Changes to a nanobody modelled against a GIY-YIG nuclease

The target was a GIY-YIG nuclease from Pseudomonadota, possibly one domain of the protein: MKRQPTVYILASKGNGTLYTGVTSDLVKRVWQHREELAEGFTKKYSVKTLVWFEQHSTMETAITSEKLIKNWKRAWKIRLIKESNPEWRDLYQEIL

The starting nanobody, numbered sequentially like the target, was: EVQLVESGGGLVQAGGSLRLSCVASGITKPIKVWAWYRQPPGNERDWVATILDDDTNYADSVKGRFTVSRDNAKNTLYLQMNSLEPEDTATYYCWDFSRYIWGQGTLVTVSS

The two are predicted to dock like this:
Amino acid sequence: MKRQPTVYILASKGNGTLYTGVTSDLVKRVWQHREELAEGFTKKYSVKTLVWFEQHSTMETAITSEKLIKNWKRAWKIRLIKESNPEWRDLYQEIL
Amino acid sequence: EVQLVESGGGLVQAGGSLRLSCVASGITKPIKVWAWYRQPPGNERDWVATILDDDTNYADSVKGRFTVSRDNAKNTLYLQMNSLEPEDTATYYCWDFSRYIWGQGTLVTVSS
Repeated sequence: MKRQPTVYILASKGNGTLYTGVTSDLVKRVWQHREELAEGFTKKYSVKTLVWFEQHSTMETAITSEKLIKNWKRAWKIRLIKESNPEWRDLYQEIL
Repeated sequence: EVQLVESGGGLVQAGGSLRLSCVASGITKPIKVWAWYRQPPGNERDWVATILDDDTNYADSVKGRFTVSRDNAKNTLYLQMNSLEPEDTATYYCWDFSRYIWGQGTLVTVSS
């Protein structure tokens, strides 16, 4: 997978606790979450499964989208995930 | 080519109201997720409100004063702003979530 600005959502399990983030290197950032090397919310609640992502051409649009999604109601985030990933599959192997 | 054009900005006294519009052109399907942002002079763009289909969400600073709505037949997003405060002074932008595009902005100035 090319390194591009990317917005992503992690889950603790299907329909579980959600975390929205943005990165310039999705593979590395998700690896860090899976190994629990990133301090904070995701480590504390074991939120480490990649369930949704979206690549952007610029960091500006990625950050804009990430801020928008962070403020979404939980039901909206779930709808977003299920539209592309109804089974809540771990997408990590698909981005390698 | 999809374009978003905001209008309805202007000068208004504190306590007043304005209604902003954002018209989308060049689209073949209705925009599902729209948002309003604003950029106060000399500051970063801040999120104001989002609409997904007919469901809405607002920043705490505007809840109860601003209402977002849409008219899919006209490909138009609206922002009704009531009880305006000087702190609401900003350039207001609409944002299409799926296409990652901004409008050009419309200036709102609220005088005390």

Every structure and binding outcome described here was computed, not measured.

The first design combined N57V/F97W. In CDR2, N57 had hydrogen-bonded to the backbone of target N71 and lain against K73 and W76; in CDR3, F97 had touched target L68, I69 and W72. Together the changes were predicted to leave binding about the same. V57 lost the hydrogen bond, while W97 gained one to target S65 and also reached W52 and L80. Gain and loss may have cancelled. The starting design remained the running best.

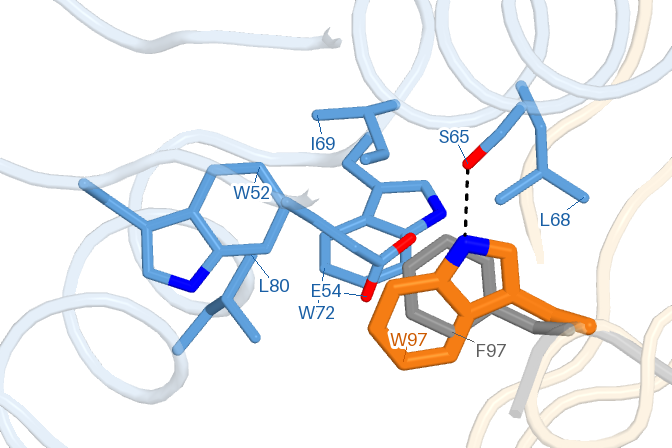
F97W beside target L68, I69 and W72, with the old side chain gray, the new one orange and target residues blue. The close-ups each come from a single predicted structure, whose polar contacts are dashed; the text follows the consensus of the predictions, so the two can differ.

V33I altered a CDR1 valine that only grazed target L68 and W72. Predicted binding hardly moved. Isoleucine settled against W72, but one extra methyl group apparently added too little, and the change was not kept.

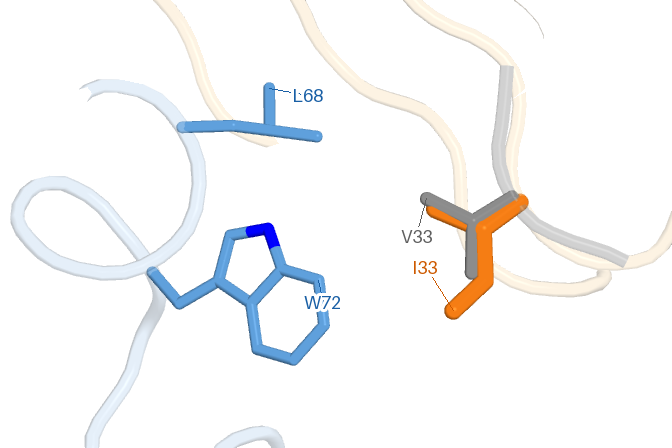
V33I with target L68 and W72.

W95S replaced a CDR3 tryptophan resting on the helical target residues T61 and T64. This was predicted to weaken binding. The complex could not be modelled reliably, so the new contacts were unknown, but serine probably could not cover the surface that the broad indole ring had buried.

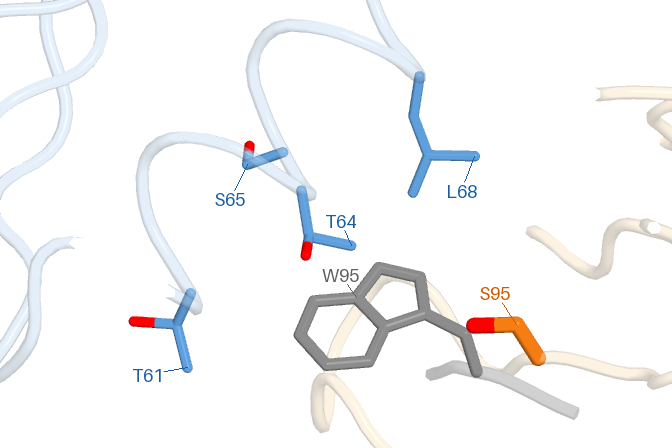
W95S near target T61, T64, S65 and L68.

In CDR2, L52Y changed a leucine whose target partner was W76. The design was predicted to strengthen binding greatly and became the running best. Tyrosine lay against target W72, W76 and R79, and hydrogen-bonded to E83 and the backbone of L80. Elsewhere, binder F97 reached target L80, while binder Y37 lost its hold on T64. Tyrosine probably suited the site because its ring offered a broad face to the tryptophans and carried a hydroxyl out to polar partners beyond leucine's reach.

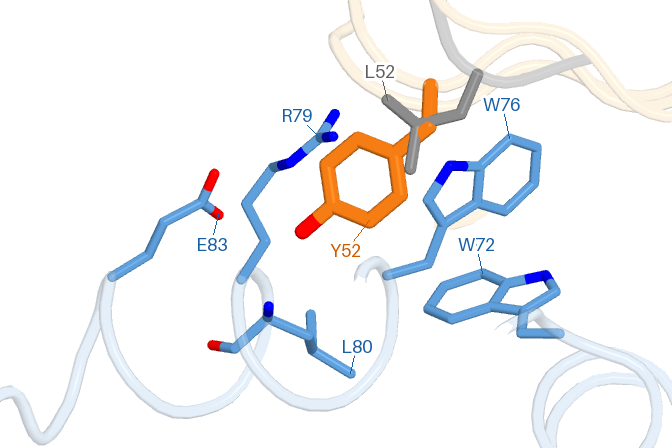
L52Y among target W72, W76, R79, L80 and E83.

Nearby, T50M lengthened a CDR2 residue that also touched target W76. A large weakening of binding was predicted. No dependable arrangement of the complex emerged, so crowding by the longer methionine could only be suspected. Threonine stayed.

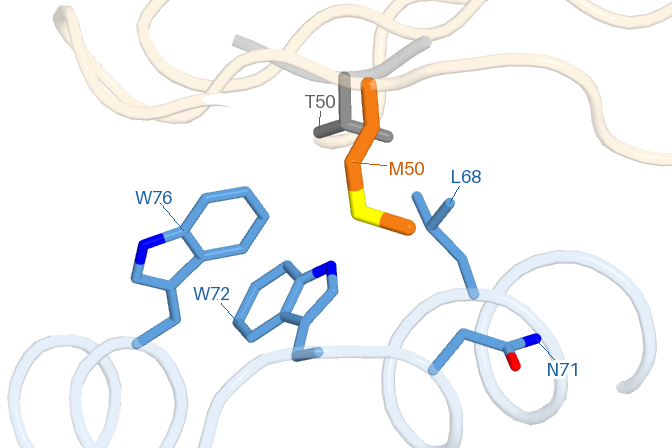
T50M near target L68, N71, W72 and W76.

N57Q came next. In the running best, N57 leaned on target W76 but no longer made its earlier hydrogen bond. The change was predicted to strengthen binding and was carried forward. Glutamine hydrogen-bonded to the backbone of target N71 and K73 and touched both W72 and W76. Its extra methylene probably brought the amide within reach of the backbone around this target loop, an interaction unavailable to the valine tried earlier.

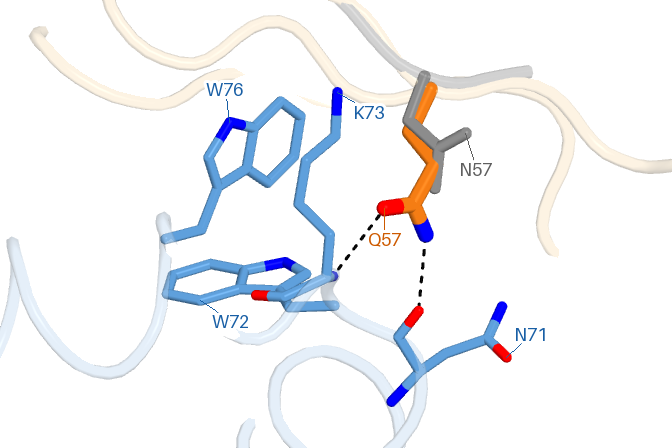
N57Q with target N71, W72, K73 and W76.

R99H exchanged a CDR3 arginine that had no lasting contact with the target. Binding was predicted to be essentially unchanged. Histidine found no steady partner either, suggesting that the position lay outside the working interface, and the running best stood.

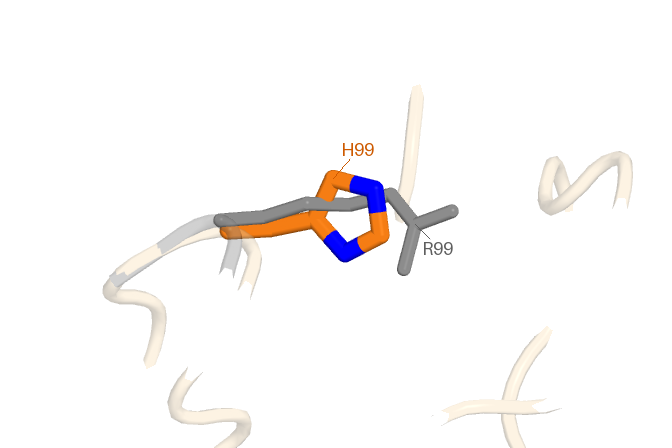
R99H, with no target residue close enough to be drawn.

One position earlier, S98R replaced a serine that just brushed target E54. The prediction showed no real difference in binding, and serine was retained. Arginine did form a salt bridge with E54, but such a pair may repay little more than the cost of shedding water and ordering a flexible side chain.

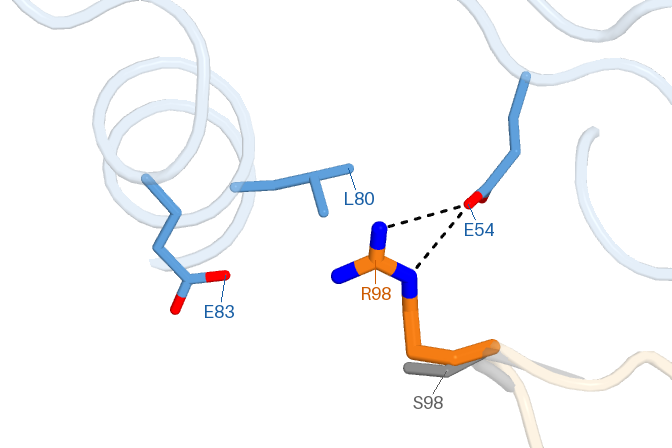
S98R near target E54, L80 and E83.

Y52R exchanged the binder tyrosine that lay against target W72, W76 and R79 and bonded to L80 and E83. It was predicted to weaken binding sharply. Arginine made a salt bridge with E83 and a hydrogen bond to the backbone of W76, but lost W72 and L80 and brought its positive charge close to target R79. Binder K32 also lost its own salt bridge to E83. Pairing with the glutamate apparently could not make up for the missing ring and the likely repulsion.

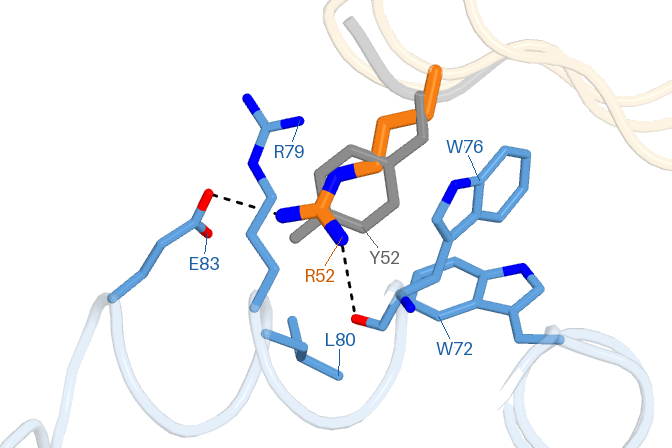
Y52R among target W72, W76, R79, L80 and E83.

Y52I put a branched aliphatic side chain in place of the same tyrosine, with its links to the target tryptophans and E83. Predicted binding fell steeply, and the nanobody could not be placed with confidence. Like the original leucine, isoleucine lacked both ring and hydroxyl, so hydrophobic character alone seemed insufficient.

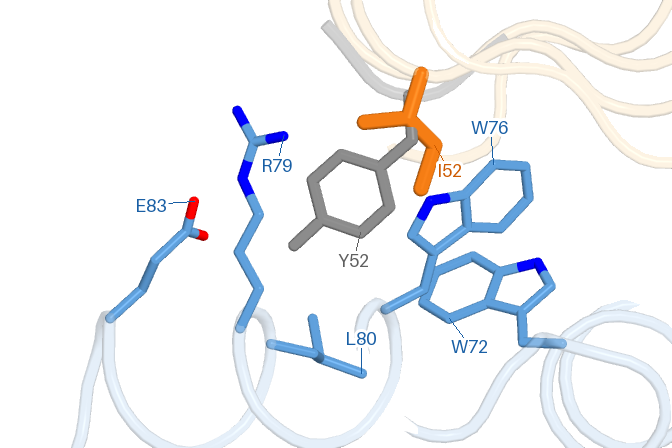
Y52I with target W72, W76, R79, L80 and E83.

The following design paired R99H/Y100H in CDR3. R99 had no steady partner, whereas Y100 rested on target E54, H56 and T61 and hydrogen-bonded to the backbone of Q55. The pair was predicted to strengthen binding, and both changes entered the running best. H99 remained unengaged. H100 stayed against E54, H56 and T61 but traded the backbone bond for hydrogen bonds to E54 and H56. Since R99H alone had been neutral, the gain probably came from H100, whose compact ring can both donate and accept hydrogen bonds.

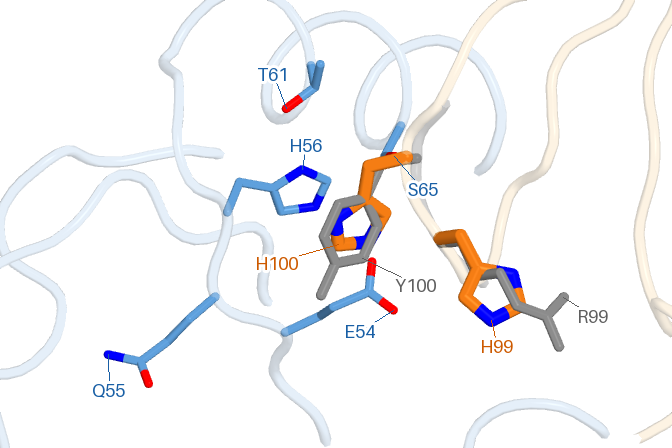
Y100H and R99H, with target E54, Q55, H56, T61 and S65.

F97Y added a hydroxyl to the CDR3 ring then lying among target S65, I69, W72 and L80. Much weaker binding was predicted. Tyrosine touched target L68 but lost L80 and made no hydrogen bond; binder Y52 also lost its bond to the L80 backbone, and binder A35 left L68. Size alone was an unlikely cause, since the earlier design containing tryptophan had held its ground. More plausibly, an unpartnered hydroxyl fitted poorly in this largely nonpolar site.

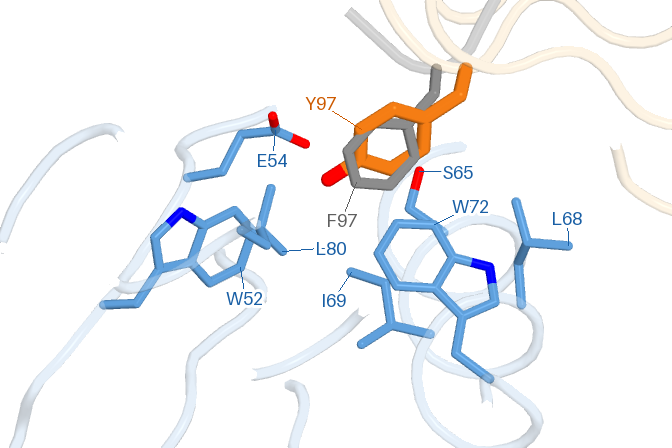
F97Y among target S65, L68, I69, W72 and L80.

Y52R was then tried on the new running best, where tyrosine still spanned target W72, W76, R79, L80 and E83. The change was again predicted to weaken binding greatly. Arginine paired with E83 as before, but sat near the like charge of R79 and missed W72 and L80. This time binder V33 and A35 also lost contact with the target, suggesting that the tyrosine helped seat the surrounding surface.

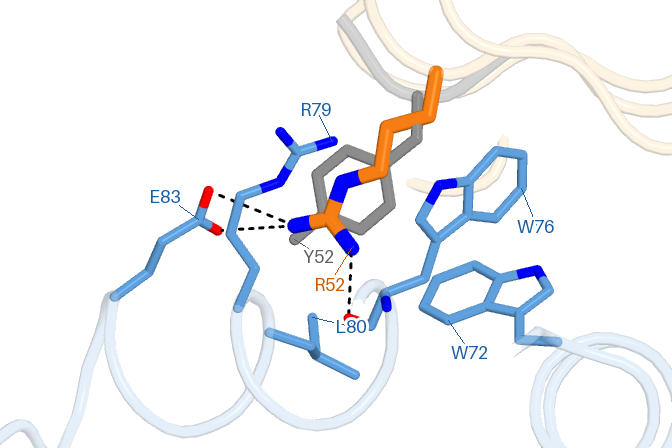
Y52R beside target W72, W76, R79, L80 and E83.

T50V/D53G altered CDR2 at a threonine touching target W76 and at an aspartate that formed a salt bridge with target R79 while lying near the like-charged E83. The combination was predicted to weaken binding and was dropped. Valine kept W76 and added L68, whereas glycine scarcely reached R79. The lost salt bridge, a more flexible loop or the missing threonine hydroxyl could each have contributed, and neither change was tested alone.

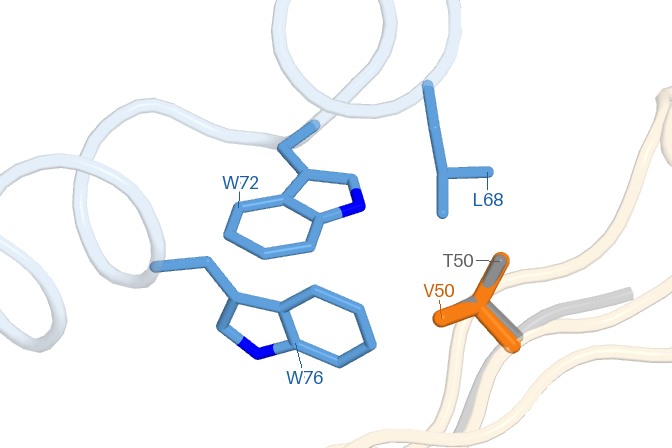
T50V near target L68, W72 and W76.

D53S changed only that aspartate, situated between the opposite charges of target R79 and E83. Predicted binding stayed roughly level, so the running best was kept. Serine hydrogen-bonded to R79 and removed the like-charge approach to E83. Relief from repulsion may have offset the lost attraction; in any case, the salt bridge itself appeared dispensable.

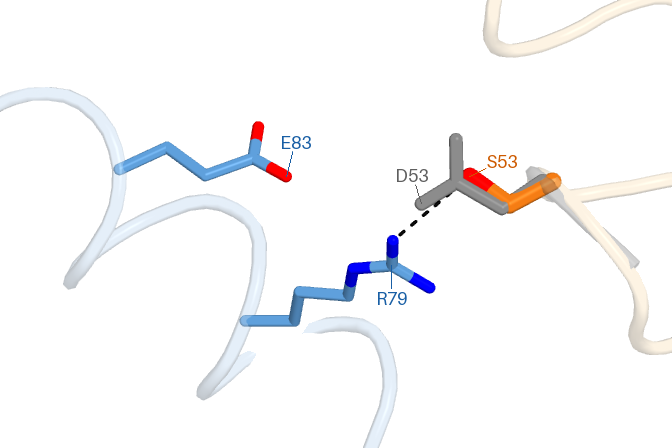
D53S with target R79 and E83.

Y52T placed a short, hydroxyl-bearing residue where the binder tyrosine reached from target W72 and W76 across to L80 and E83. The change was predicted to weaken binding severely. Threonine touched only W76, and binder D54 took over from D53 in pairing with target R79. A hydroxyl evidently offered little without the ring that carried it to its partners.

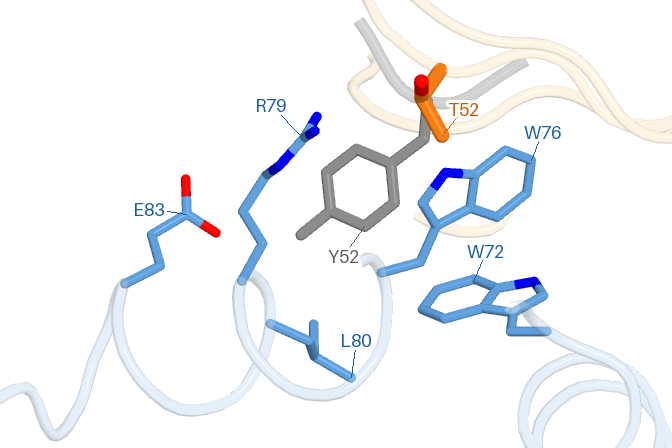
Y52T near target W72, W76, R79, L80 and E83.

The best design overall carried L52Y/N57Q/R99H/Y100H. Its interface was modelled with confidence, and it was predicted to bind far more strongly than the start. Its sequence was: EVQLVESGGGLVQAGGSLRLSCVASGITKPIKVWAWYRQPPGNERDWVATIYDDDTQYADSVKGRFTVSRDNAKNTLYLQMNSLEPEDTATYYCWDFSHHIWGQGTLVTVSS

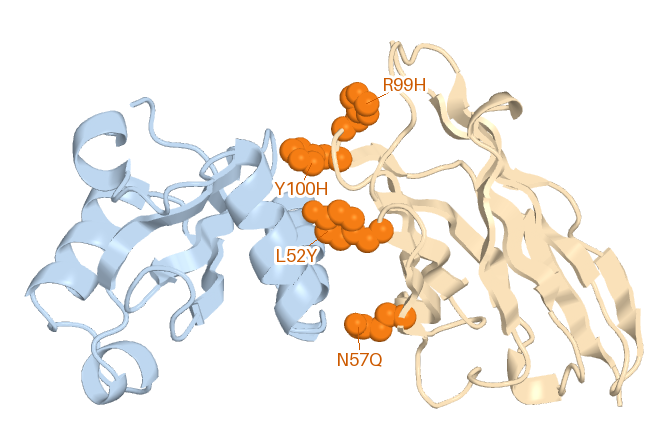
The whole final complex, with the target pale blue, the binder pale orange and the side chains that differ from the start as orange spheres.

The predictions favored a binder that surrounded target W72 and W76 and supplied well-placed hydrogen bonds at the edges of that patch. At binder position 52 they favored tyrosine, with a ring for the tryptophans and a hydroxyl reaching toward L80 and E83, over aliphatic, short polar or positively charged residues. Position 57 did best with glutamine, long enough to bond to the target backbone at N71 and K73. Position 97 called for an aromatic ring without a hydroxyl against target I69, W72 and L80, and position 50 for the compact threonine over methionine. On the other side of the interface, the predictions favored a large tryptophan at 95 over target T61 and T64, and probably histidine at 100 beside E54 and H56.

Binder K32 and D55 formed salt bridges with target E83 and K73, but their worth was untested. Position 53 accepted aspartate or serine, and the changes tried at 33, 98 and 99 mattered little. The predictions gave no reason to add a salt bridge for its own sake, least of all at the cost of an aromatic contact or by placing a positive charge beside target R79.